# Mutating a minibinder against a Flavobacteriales ATPase

The target is an ATPase from Flavobacteriales, or possibly one domain of it: MCESNLKIAFTGPESSGKTTLANWVAESLGLKLSPEYAREYLQIHETYTQETLDIMAQVQFDRNNSAHVCDTEMLVFAVWSMEKYGNVSPFIQHLLFNQTIQHYFLCSPDIPWEYDPLRENPHDREQLFEKYHVLLEKYQFNYTILKGSLHERKSLLSARIGELKNG

The starting minibinder is: QKYAQDLTPEERAKYRMELIVEFYEQGQLEPAGAAVKKFSKDKELYKQLLKLREKAKSPKKKAAVEAAIKLLEELNQ

This is the structural model for those sequences.
């Protein structure tokens, strides 16, 4: 698989360093980044419905189509839908199985360098992390867990991207 | 406050139209376009947009309705 087909995504619970690492790798390698849309939506709209969650997912899907580095993807919307509504809409399921992510980087919430005061306690983030991990295994998606210090995560990320480029 | 499962097809399409038009009026082009894509097969939505085009009086609402119609027509070519 050549560099022009490289498409990686950062996934996992909130406040797990996804955006920091996505920005860093995109800048370091000169790759087009797809920024997380949900943050932009929630800055304007304090509430949402399952229908507008589907709309947010479509925006993210469309951004991801033209990018090499995705600051998140459809697993986030699937987990979010299950946690908030107890189900995943057929719309999000369709997007999930039609996204073309080559490799997922699952970000662990053990990150003392970032804090999001708008989010739940740390135990909820660990439980969400396990839900992402289960889905990645269930769907047989290719993934790497990023945990530890920022330096350690950057090193592992660089190593795995090197492997993807070389086969 | 009606739930989607309680709405007639016409009522549901009107809700969807209002959502799309509001996104366009607020300049939120990405979710506006995403909503049109999501509902692109709702034939009643197209009818509701055409009705609103005839009734709309403000330039902002007229522009929003025209943008929605244009994209919907493009998606269904």
């Amino acid at each position: 698989m050549c560099e022009s087909n490289l498409k990686i995504a950062f996934t996992g619970p909130e406040s797990s360093g996804k955006t920091t690492l996505a920005n860093w790798v995109a800048e370091s390698l000169g790759l087009k980044l797809s920024p997380e849309y949900a943050r932009e939506y929630l800055q304007i709209h304090e509430t949402y419905t399952q229908e507008t969650l589907d709309i947010m997912a479509q925006v993210q899907f469309d951004r991801n189509n033209s990018a090499h580095v995705c600051d998140t993807e459809m697993l986030v919307f699937a987990v979010w839908s299950m946690e908030k509504y107890g189900n995943v809409s057929p719309f999000i399921q369709h997007l999930l199985f039609n996204q073309t992510i080559q490799h997922y980087f699952l970000c662990s919430p053990d990150i003392p360098w970032e804090y999001d005061p708008l989010r739940e306690n740390p135990h909820d983030r660990e439980q969400l992390f396990e839900k992402y991990h289960v889905l990645l295994e269930k769907y047989q998606f290719n993934y790497t867990i990023l945990k530890g210090s920022l330096h350690e995560r950057k090193s592992l990320l660089s190593a795995r991207i090197g492997e993807l480029k070389n086969g | 406050q009606k739930y989607a499962q309680d709405l007639t097809p016409e009522e549901r399409a009107k809700y969807r139209m209002e959502l799309i038009v509001e996104f366009y009026e607020q300049g939120q082009l990405e979710p506006a376009g995403a909503a049109v894509k999501k509902f692109s097969k709702d034939k009643e939505l197209y009818k509701q947009l055409l009705k609103l085009r005839e009734k709309a009086k403000s330039p902002k609402k007229k522009a929003a309705v025209e943008a929605a119609i244009k994209l919907l027509e493009e998606l269904n070519q």

All structures and binding effects described here are computed, and it would take experiments to confirm them.

## Helix 1, the loop and the start of helix 2

The first step makes two mutations in the binder's helix 1, F23Y and Q26H. F23 rests against the target's Y41 and I55, while Q26 only grazes the target's H45. After these mutations, the binder is predicted to bind far more loosely, and it has no reliable placement on the target. An added hydroxyl may suit the hydrophobic patch poorly, but the two effects cannot be separated. The starting design remains the template, the best design so far, on which each step is built.

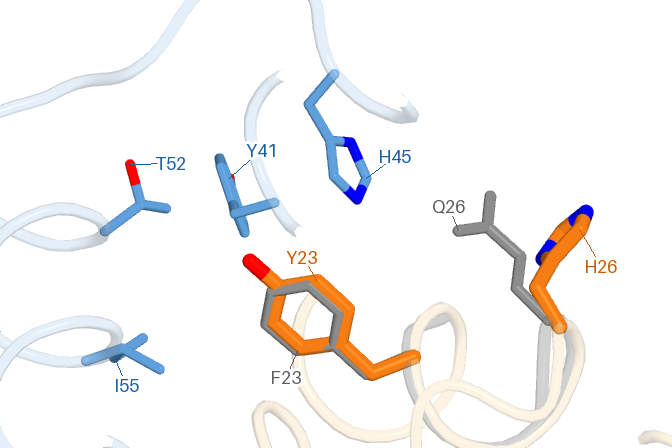
F23Y and Q26H are overlaid on the earlier pose near target Y41, H45, T52 and I55, with old side chains gray, new ones orange and target residues blue. Dashes in these pictures mark polar contacts in a single prediction; a bond that most other predictions lack is treated as absent in the text.

Next come Y15F and E30K. The binder's Y15 brushes target E51, and its E30, in helix 2, lies against target V59 and forms a salt bridge with target R63, close to the like-charged target E40. In this variant, predicted binding is much weaker than in the template. No dependable pose emerges. Lysine would turn attraction to R63 into repulsion, a plausible cause, though Y15F may contribute.

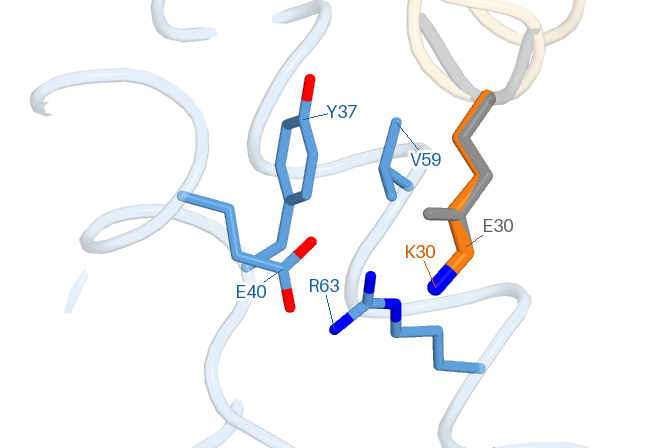
E30K is overlaid on the earlier pose beside target Y37, E40, V59 and R63.

Q28L changes the loop between the binder's first two helices, where Q28 leans on target I44 and H45 and hydrogen-bonds to that histidine. Predicted affinity worsens sharply, and the binding position becomes uncertain. Leucine has similar bulk but no polar tip, which suggests that nonpolar contact alone is not enough here.

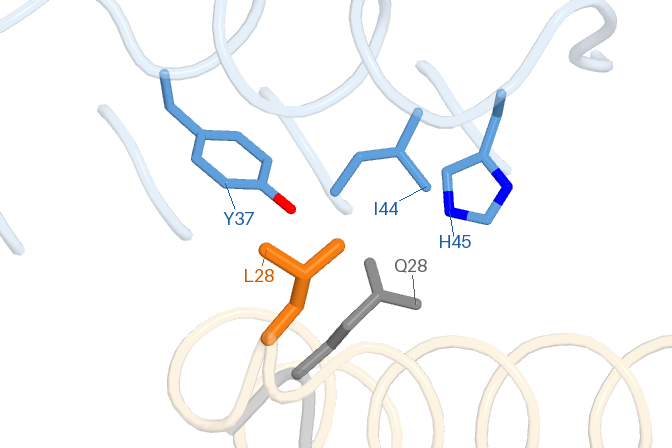
Q28L is shown with target Y37, I44 and H45.

L19Y replaces a helix 1 leucine that sits against target T52. Against the template, this variant loses heavily on computed affinity. It cannot be placed with confidence, so its contacts are unknown, but a long, rigid ring may not fit the space that leucine occupies.

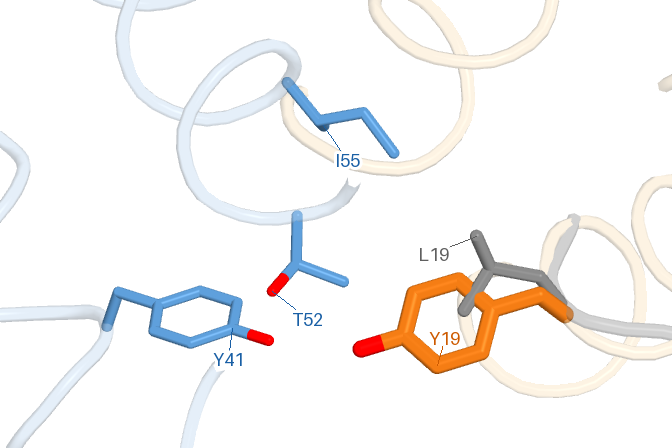
L19Y is overlaid on the earlier pose near target Y41, T52 and I55.

E30Y changes only the glutamate that touches target V59 and pairs with target R63. After E30Y, the binder is expected to hold on far more loosely, with no trustworthy pose. Tyrosine could in principle cover the valine and ease repulsion from target E40, so the result suggests that the salt bridge is worth more than either, or that the ring is too bulky.

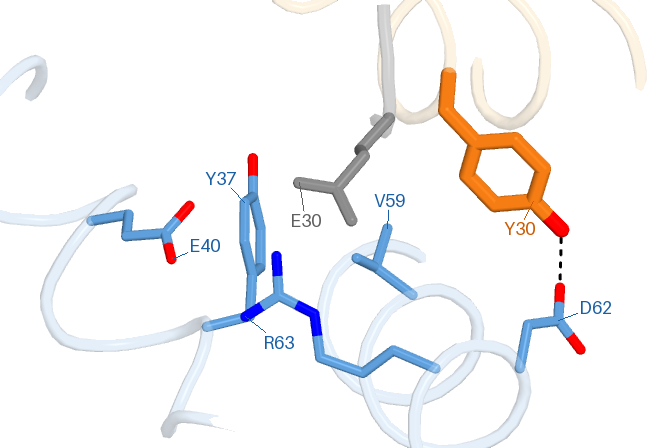
E30Y is shown with target Y37, E40, V59, D62 and R63.

Q28E returns to the loop glutamine that meets target I44 and H45. In the Q28E variant, modelled binding is stronger than in the template. E28 keeps both the packing and the hydrogen bond to H45. Glutamate has nearly the shape of glutamine, and its charged tip may accept that bond more strongly, although the unchanged contacts cannot establish this. Q28E is carried forward into the template.

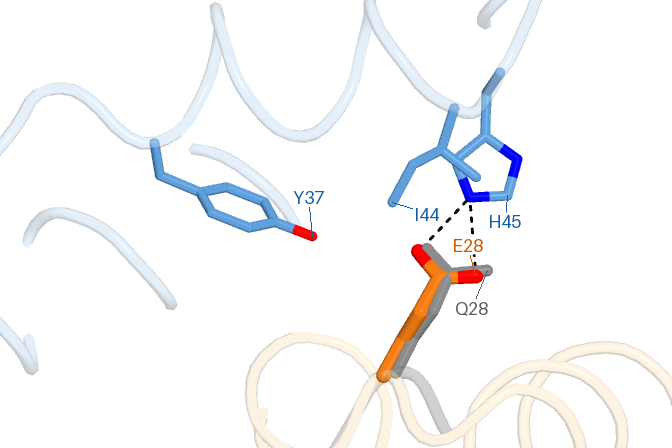
Q28E is shown with target Y37, I44 and H45.

## Helix 3 and the target-facing surface

L52E alters a leucine in the binder's helix 3 that has no consistent contact with the target. Predicted affinity is roughly maintained. The glutamate finds no steady partner either, which probably explains why so large a chemical change matters so little. The template keeps L52.

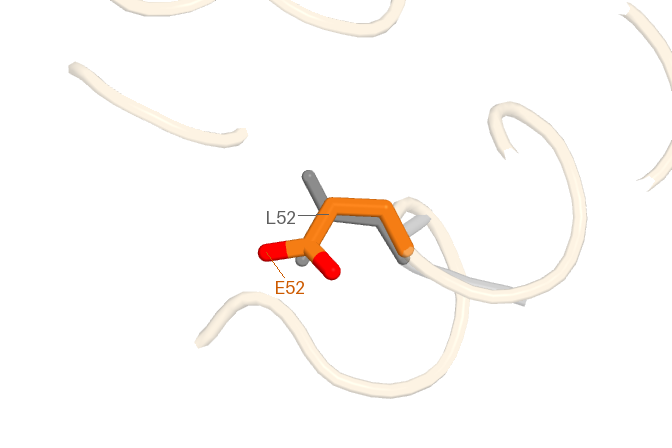
L52E is shown with no target residue close enough to draw.

P31A replaces a proline early in helix 2 that nestles against target Y37 and V59. Against the template, the variant about ties on computed affinity. Alanine only skims target Y37, I55 and V59, so the closer fit of the proline ring appears dispensable. The template stays as it is.

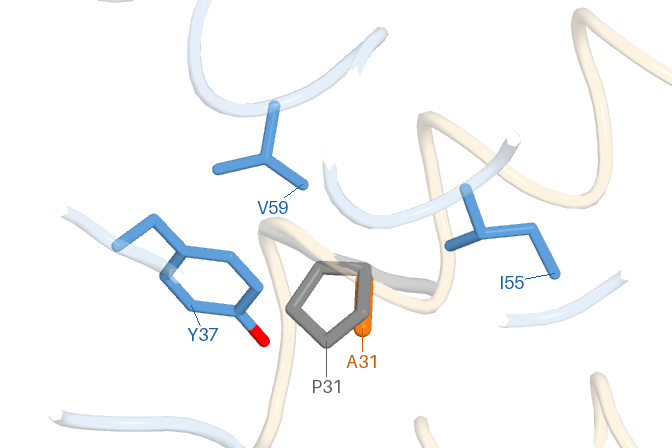
P31A is shown with target Y37, I55 and V59.

Y15R puts a positive charge in helix 1, where Y15 lightly touches target T49 and E51. After Y15R, the binder is predicted to bind much more loosely. It also adopts a different pose, with R15 against target Q140. Pairing with target E51 might seem natural for arginine, but it does not appear, and the new contact alone does not explain why the binder moves.

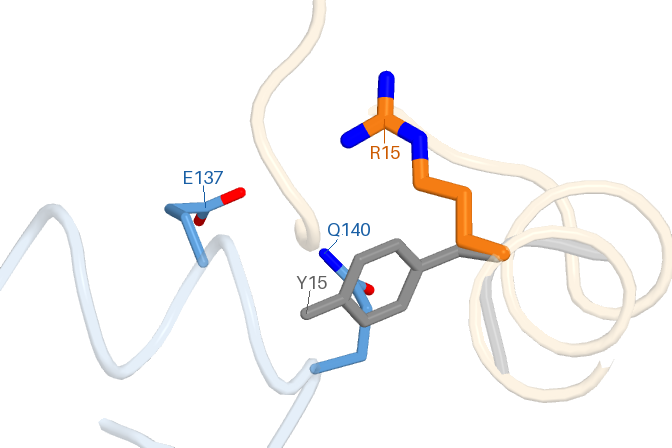
Y15R is shown near target E137 and Q140, with the old binder overlaid on the new pose.

A34E lengthens a helix 2 side chain that sits against target Q58. In the A34E variant, modelled binding is far weaker than in the template, and no convincing pose is found. Glutamate probably needs more room than this spot offers, and it could bring a negative charge near target D62.

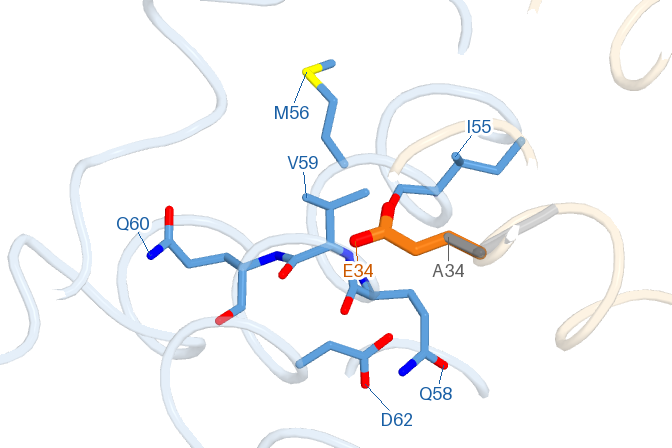
A34E is overlaid on the earlier pose among target I55, M56, Q58, V59, Q60 and D62.

## The loop and the length of helix 2

E28D shortens by one carbon the loop residue that lies against target I44 and H45 and hydrogen-bonds to the latter. Predicted affinity falls steeply. D28 keeps the hydrogen bond but loses the packing. Elsewhere, binder F23 gains contact with target H45, and binder P31 comes away from target V59. Taken with Q28L and Q28E, this suggests that the position needs both a polar tip and enough length to lie along the target.

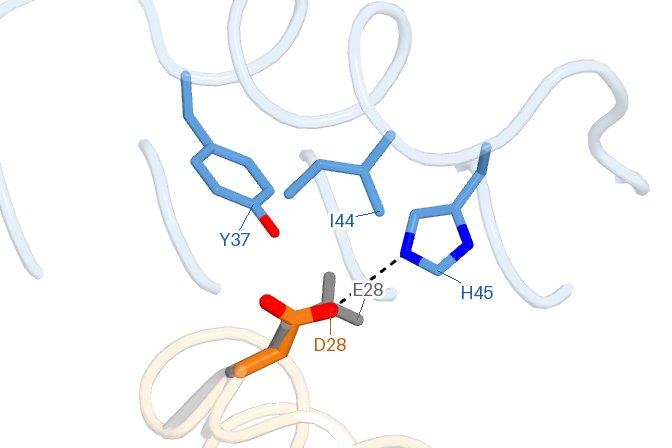
E28D is shown with target Y37, I44 and H45.

E30V and F39Y change opposite ends of helix 2. E30 contacts target V59 and bridges to target R63, while F39 rests on target E51. Against the template, the double variant loses by a wide margin on predicted affinity and has no settled pose. Loss of the salt bridge would fit the earlier results at position 30, but the added hydroxyl at 39 could also matter.

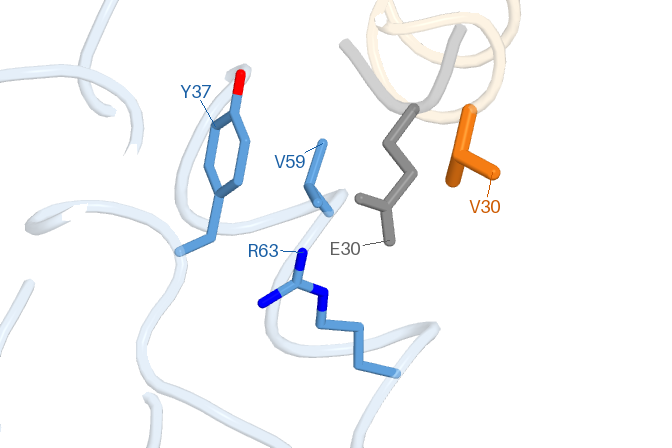
E30V is shown with target Y37, V59 and R63.

A35G removes the methyl group with which binder A35 touches target I55. After A35G, the binder is expected to bind far more loosely, and its placement is unreliable. Glycine would leave a gap against the isoleucine and also tends to destabilize helices. Either effect could make this small deletion costly.

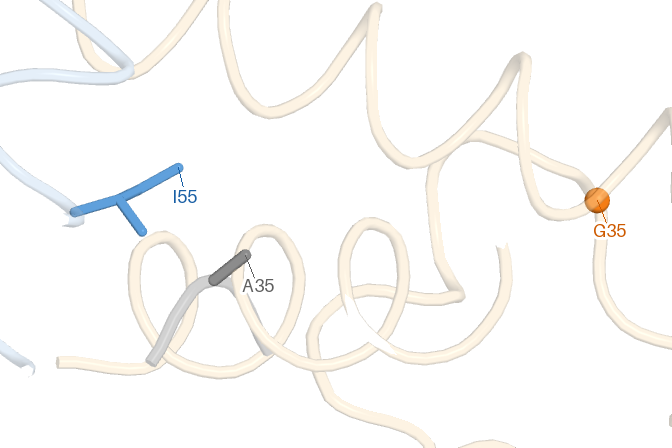
A35G is overlaid on the earlier pose beside target I55.

The next step combines A4E with P31A. A4, in a loop near the binder's N-terminus, has no steady target contact, and P31 sits against target Y37 and V59. In this variant, predicted binding is stronger than in the template. E4 comes near the like-charged target E51, and A31 grazes target Y37, I55 and V59. Binder R16 loses its salt bridge to target E51, and binder L19 leaves target T52.

Since P31A alone is about neutral on the same template, the gain seems to come from A4E or from the combination, but these contacts do not explain it. Both mutations join the template.

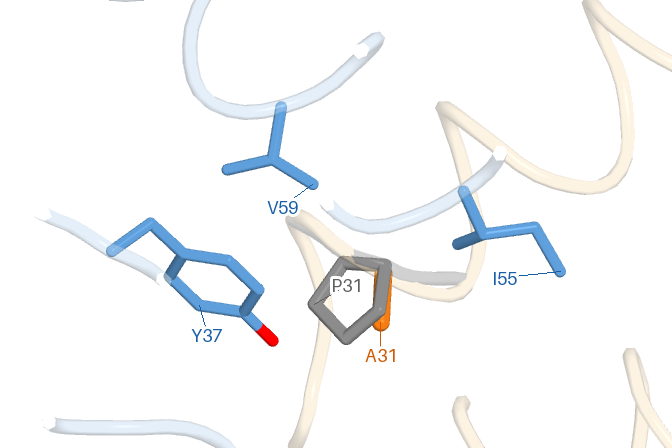
P31A is shown beside target Y37, I55 and V59.

## Helix 2 and the target's charged side chains

K37H replaces a binder lysine that lies along target Q58 and forms a salt bridge with target D62. Computed affinity worsens. H37 only just reaches Q58, and the bridge is gone. The binder regains the contacts of R16 with target E51 and L19 with target T52, and its F39 now meets target I55, but these apparently do not compensate. Histidine, shorter and mostly uncharged, is probably a poor partner for the aspartate, and the template keeps K37.

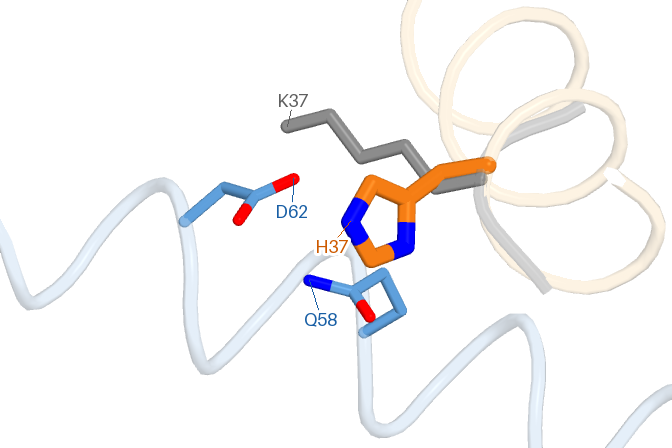
K37H is shown with target Q58 and D62.

K38Y changes the neighboring lysine, which contacts target E51, D54 and F91 and makes a salt bridge with D54. Against the template, the K38Y variant wins on predicted affinity. Y38 keeps those neighbors, adds target I55 and replaces the salt bridge with a hydrogen bond to D54, while binder F23 loses its contact with I55. The ring likely covers this partly hydrophobic patch better while still offering the aspartate a polar partner. K38Y is carried forward.

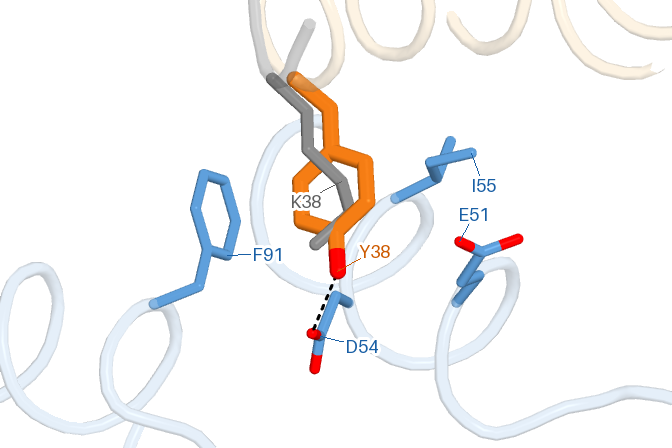
K38Y is shown with target E51, D54, I55 and F91.

E30R and A34G are made together. E30 still touches target V59 and pairs with target R63 near target E40, and A34 now fits against target Q58 and V59. After these mutations, the binder is predicted to bind far more loosely, without a credible pose. Arginine could repel R63, and glycine could cost both packing and helix stability, but neither mutation is tested alone. The template is unchanged.

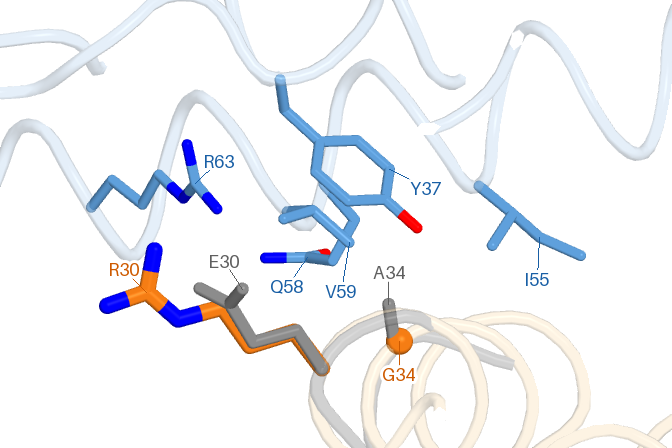
E30R and A34G are overlaid on the earlier pose near target Y37, I55, Q58, V59 and R63.

## The whole interface

The best design carries A4E, Q28E, P31A and K38Y. It is predicted to bind far better than the starting design, and its interface is modelled with confidence.

Its sequence is: QKYEQDLTPEERAKYRMELIVEFYEQGELEAAGAAVKYFSKDKELYKQLLKLREKAKSPKKKAAVEAAIKLLEELNQ

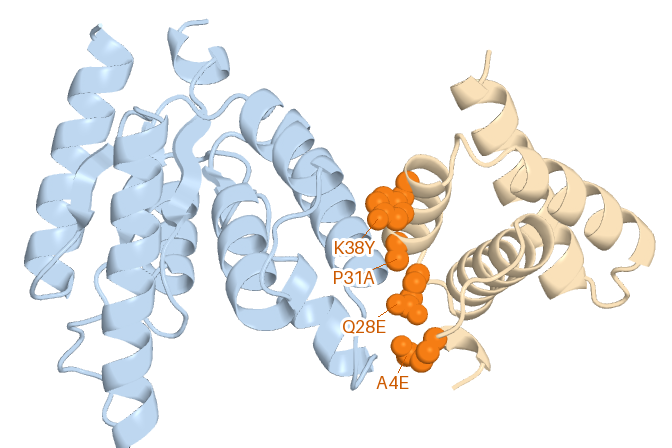
The final complex has the target in pale blue and the binder in pale orange, with side chains that differ from the start as orange spheres.

The predictions favor a binder that lays helix 2 along the target helix bearing E51 to R63, supported by binder F23 on target Y41 and by the loop on target I44 and H45. At loop position 28 they prefer glutamate, which combines reach with hydrogen bonding, over glutamine, and strongly over aspartate or leucine.

Along helix 2, they favor complementary charges, with binder E30 facing target R63 and binder K37 facing target D62. Alanines suit binder positions 34 and 35, close against target I55, Q58 and V59. At the far end, tyrosine is preferred at binder position 38, for the mixed polar and hydrophobic patch around target D54 and F91, beside binder F39 on target E51 and I55. Binder position 31 accepts proline or alanine, position 52 tolerates a charge, and the role of E4 remains unexplained.

The predictions argue against replacing the binder's E30, putting glutamate at 34 or glycine at 35, and introducing histidine at 37, tyrosine at 19 or arginine at 15. F23Y, Q26H, Y15F, F39Y and A34G appear only in pairs with much weaker predicted binding, so their individual effects remain open.